How does a helical binder grip a surface where greasy and polar side chains lie side by side? This site on a hemerythrin from Comamonadaceae offered valines, methionines and a tryptophan to be covered, interspersed with amides, a histidine and carboxylates that would need partners if buried. All structures and outcomes here were computed, not measured.

Target sequence: MTRLQWSAALSLDMPAIDDGHQRLVELLDLAHEARDTSLVDRWRDLFTHTALIFEREDRWMNATRFSSGPVHSTQHKVVLQVMSEGLAAGEAGDLATVRQMAGELGQWFANHSQSMDAALALHLRKTGYDPATGVLSMPDDIALAAQGRASPQA

Starting binder: SRSRRDAAMEKFYRRMMKLLKLLEELVREVRKEFRDSDAFDRFFSGSDSDSESDDDDDDDDDDEARLLRALLKDMRFLLKLILRLLKSYLANA

The binder met the target with its first and third helices. Each mutant carried one mutation in the binder and was compared with the current lead, initially the starting design.

The first mutation, S88A, removed a third-helix hydroxyl from a serine that hydrogen-bonded to the target's Asp94 and touched its Thr97. The mutant scored about level with the lead and was set aside. Alanine kept the Thr97 contact, while the bonds to Asp94 from both this position and binder Asn92 disappeared, suggesting that they contributed little.

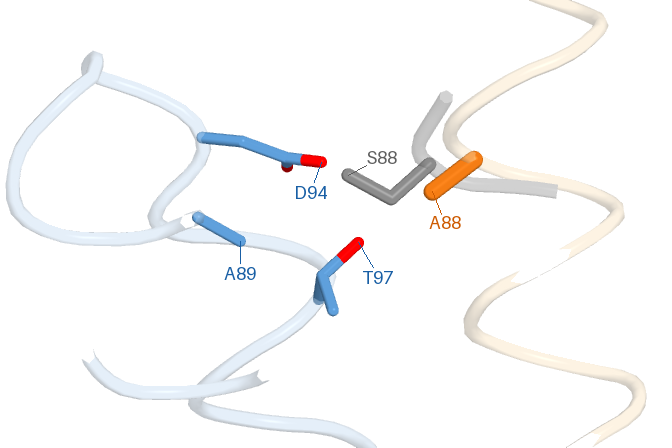
S88A beside target Ala89, Asp94 and Thr97, with the old side chain gray, the new one orange and target residues blue. Each close-up shows one of several predicted models, with close polar atoms joined by dashes; the text follows the consensus of the predictions, so the two can differ.

I82Y put an aromatic ring where the binder's isoleucine rested against target Val82. The modelled interface deteriorated. Tyrosine found no steady contact with the target, so the compact, branched side chain probably fitted this spot better.

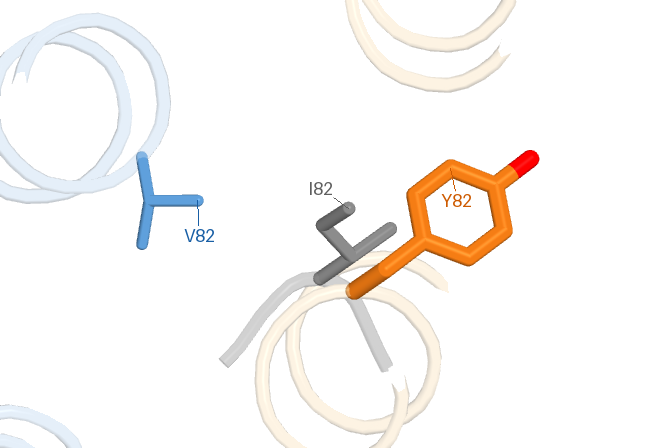
I82Y with target Val82.

Next door, binder Leu81 lay among the target's Val82, Met101 and Glu104. L81Y came out far behind in the prediction. Yet tyrosine retained those neighbors and added hydrogen bonds to the backbone of target Met101 and Leu105. The contacts alone did not explain the loss, though a rigid ring may have crowded a space suited to leucine.

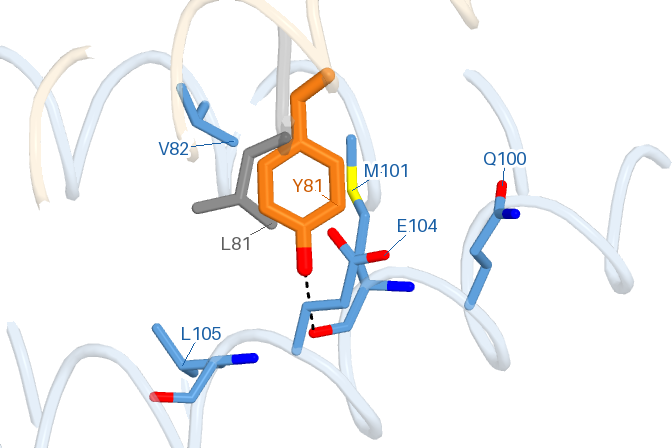
L81Y among target Val82, Gln100, Met101, Glu104 and Leu105.

L78W enlarged a third-helix leucine that nestled against target Val78, Val79 and Trp108. It was predicted to be harmful. The indole also reached target Val82, and new contacts appeared elsewhere, but binder Asp74 was disturbed: it gained a hydrogen bond to Trp108 while losing its bond to Asn111 and its packing with Gln75 and Trp108. The extra bulk may have cost more at this polar cluster than it earned.

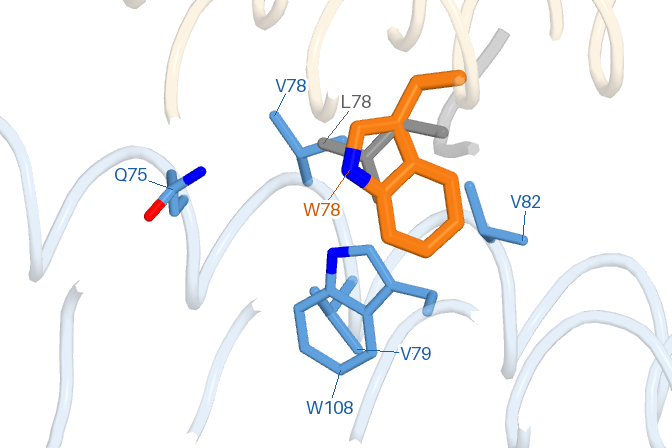
L78W among target Gln75, Val78, Val79, Val82 and Trp108.

Binder Asp74 itself hydrogen-bonded to the target's Gln75, Asn111 and His112, including the histidine's backbone, and leaned on Trp108. D74E, which lengthened it by one methylene, scored below the lead. Glutamate kept the bonds to Gln75 and His112 and reached Ser115, but gave up the Asn111 bond and the Trp108 contact. The right charge was apparently insufficient without the right reach.

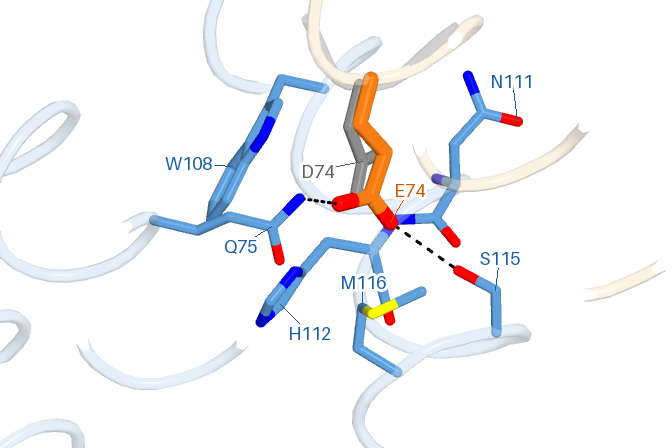
D74E with target Gln75, Trp108, Asn111, His112, Ser115 and Met116.

On the first helix, E25H replaced a glutamate lying against target Thr74. The prediction found it harmless, but no reason to change the lead. Histidine touched the same threonine, which suggested that this contact did not depend on a negative charge.

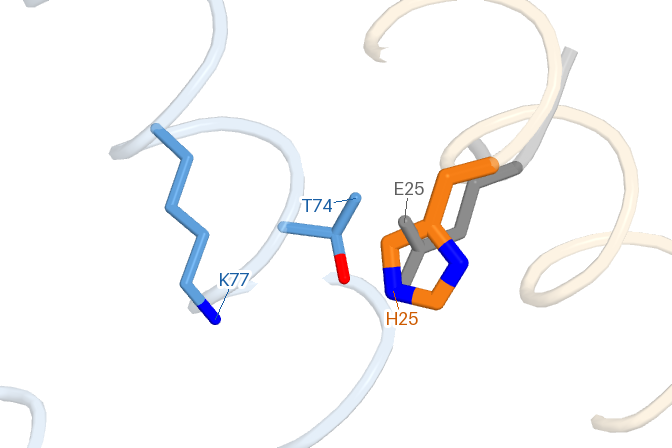
E25H near target Thr74 and Lys77.

M16R introduced a positive charge at a first-helix methionine with no steady target contact. This mutant came out behind. Arginine formed a salt bridge with target Glu85, but binder Arg15 lost its own bridge to that residue. The design had seemingly just traded one ion pair for another, perhaps at the cost of placing like charges together.

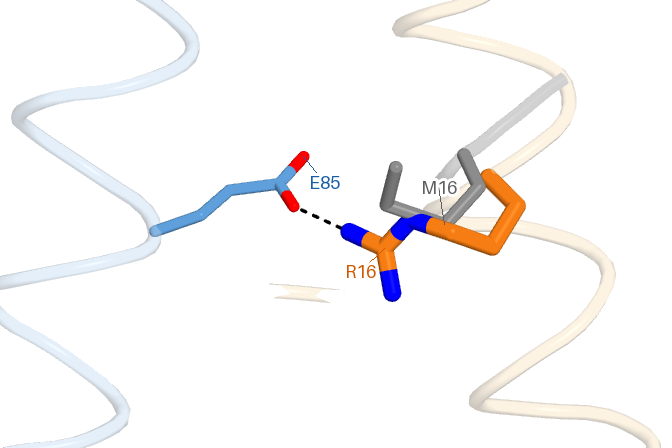
M16R with target Glu85.

D74R reversed the charge of the binder aspartate that bonded to target Gln75, Asn111 and His112. The mutant scored far below the lead. No reliable binding arrangement emerged, so its contacts could not be read. A long cation was presumably a poor match for a cluster that accommodated a short hydrogen-bond acceptor.

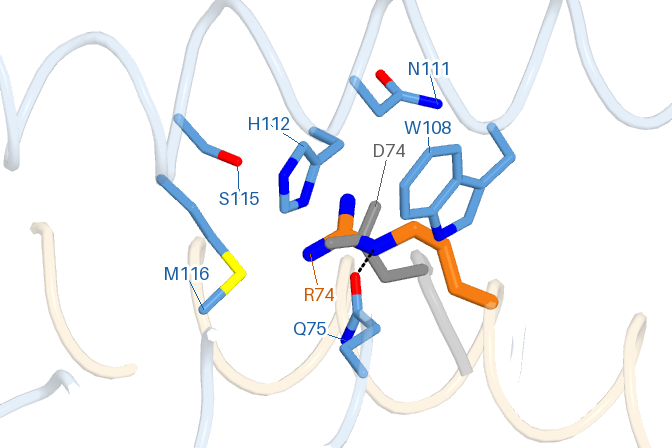
D74R with target Gln75, Trp108, Asn111, His112, Ser115 and Met116.

Binder Arg15, on the first helix, both touched target Glu85 and paired with its charge. R15I left the prediction essentially unchanged and was not kept. Isoleucine preserved the contact without the salt bridge. Exposed ion pairs often earn little because water competes for both partners, and that may have applied here.

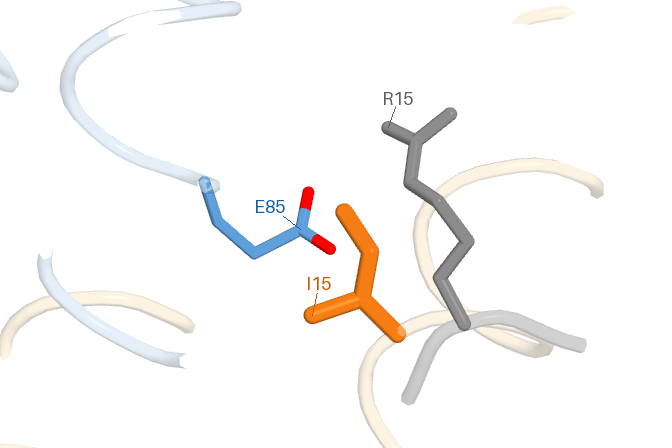
R15I with target Glu85.

Farther along that helix, E33M altered a glutamate that hydrogen-bonded to target Ser68 and touched Val71. It too was predicted to be harmless, and the lead stood. Methionine lay against both residues without the hydrogen bond, implying that a flexible nonpolar chain could serve about equally well.

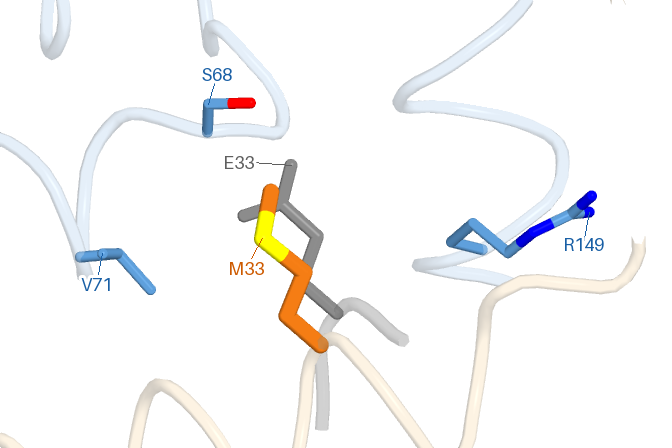
E33M with target Ser68, Val71 and Arg149.

L71A trimmed a third-helix leucine that covered the target's Val71 and Met116. The modelled interface deteriorated. Alanine only grazed Met116 and Gln75, and the likely cost was the nonpolar surface that a lone methyl group could no longer bury.

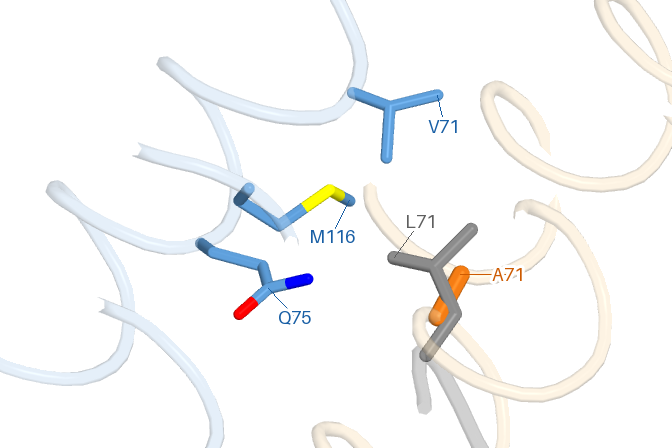
L71A with target Val71, Gln75 and Met116.

L19Y placed a phenol on the first helix, where leucine met target Gln81 and Val82. The mutant finished about even with the lead and was not adopted. Tyrosine kept both contacts and hydrogen-bonded to target Glu85, while binder Arg15, Leu22 and Leu23 each lost some packing. Gains and losses may have cancelled.

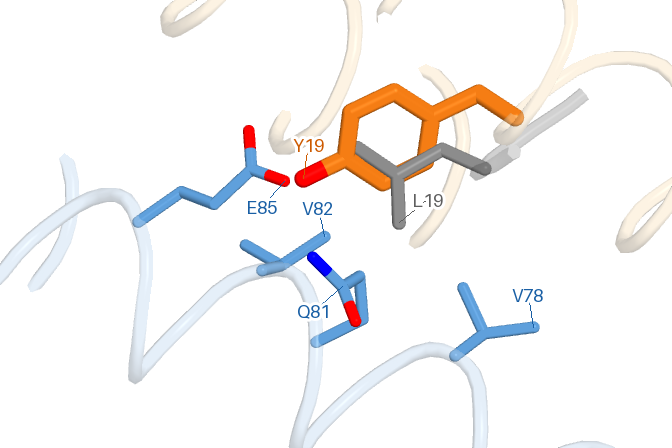
L19Y with target Val78, Gln81, Val82 and Glu85.

Near the end of the third helix, binder Ala91 had no steady contact with the target. A91R was predicted to be helpful, and this mutant became the current lead. Arginine formed a salt bridge with target Asp94 and a hydrogen bond to Thr97. Its length probably let an idle position reach polar partners without displacing existing contacts.

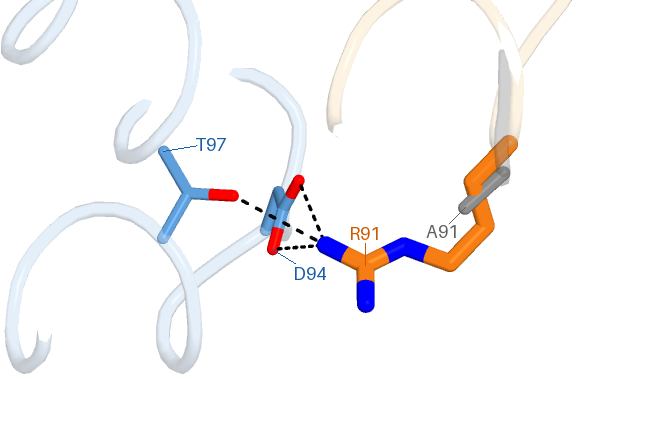
A91R with target Asp94 and Thr97.

On that new background, K73L replaced a third-helix lysine that ran alongside target Asn111. It scored below the lead. Leucine scarcely reached the asparagine, and binder Leu22 lost touch with target Val78. A long, flexible chain with a polar tip appeared to suit this spot better than a branched hydrocarbon.

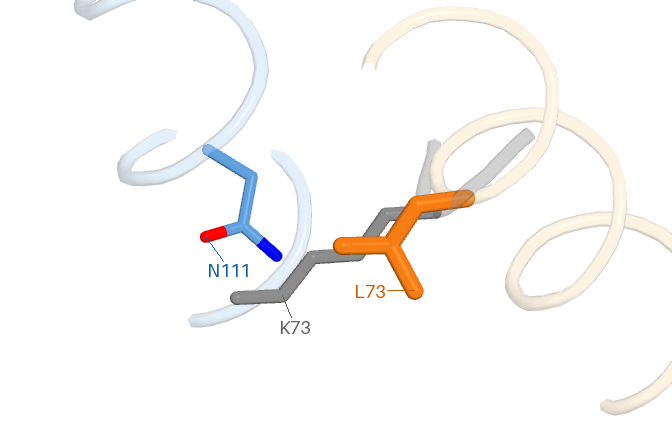
K73L with target Asn111.

F77Y added a hydroxyl to the third-helix ring that rested on target Gln107 and Trp108. The mutant came out ahead in the prediction and took over as the lead, retaining A91R. Tyrosine had the same partners and no new hydrogen bond, so the contacts left the gain unexplained. Possibly the hydroxyl suited the polar surroundings while the ring preserved the packing.

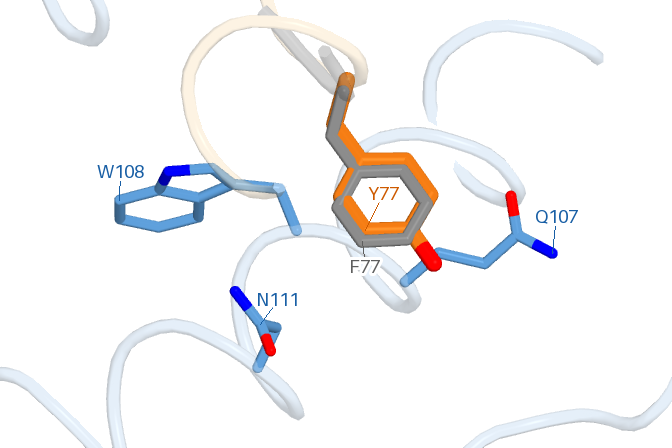
F77Y with target Gln107, Trp108 and Asn111.

E33Q neutralized the first-helix glutamate, which in this lead touched and hydrogen-bonded to target Ser68. The modelled interface neither improved nor deteriorated appreciably, so the mutation was left out. Glutamine kept the bond and also touched target Val71, while binder Ile82 lost its contact with target Val82. As with methionine, the charge at position 33 seemed dispensable.

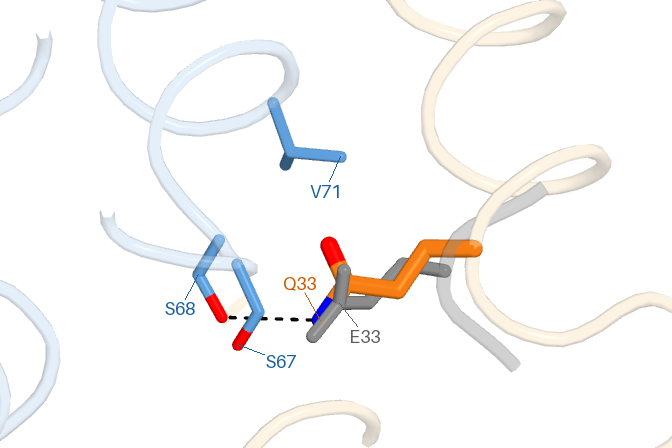
E33Q with target Ser67, Ser68 and Val71.

The best design overall was therefore F77Y/A91R, which scored above the start and had a confidently predicted interface. Its final model did not show steady contacts from Arg91, however, so the salt bridge to target Asp94 remained a tentative explanation for that gain.

Final binder: SRSRRDAAMEKFYRRMMKLLKLLEELVREVRKEFRDSDAFDRFFSGSDSDSESDDDDDDDDDDEARLLRALLKDMRYLLKLILRLLKSYLRNA

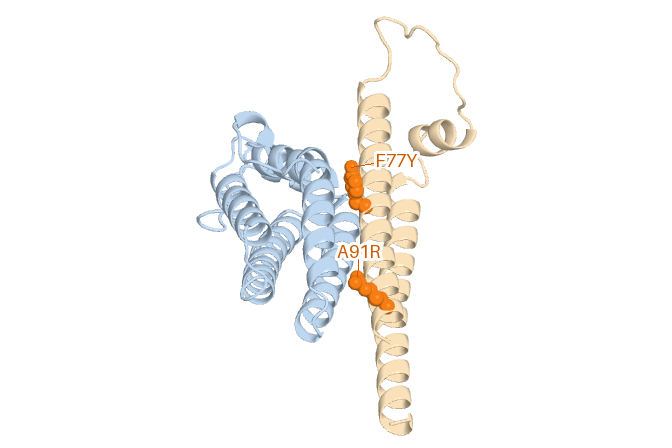
The final complex, with the target pale blue, the binder pale orange and the side chains that differ from the start as orange spheres.

For this target, the predictions favored a closely fitted third helix. They preferred the short carboxylate of binder Asp74 against the target's Gln75, Asn111 and His112. Around it they favored medium-sized aliphatic side chains: binder Leu71 over target Val71 and Met116, Leu78 against target Val78 and Trp108, and Leu81 and Ile82 around target Val82. They also preferred tyrosine at binder position 77 over target Gln107 and Trp108, lysine at 73 beside target Asn111, and arginine at 91 near target Asp94. Binder positions 15, 19, 25, 33 and 88 tolerated the substitutions tried without benefiting.

The changes they disfavored were large aromatics at binder positions 78, 81 and 82, a longer or positive residue at 74, alanine at 71, leucine at 73, and an arginine at 16 competing for target Glu85. Throughout, a good fit appeared to count for more in the predictions than simply adding contacts.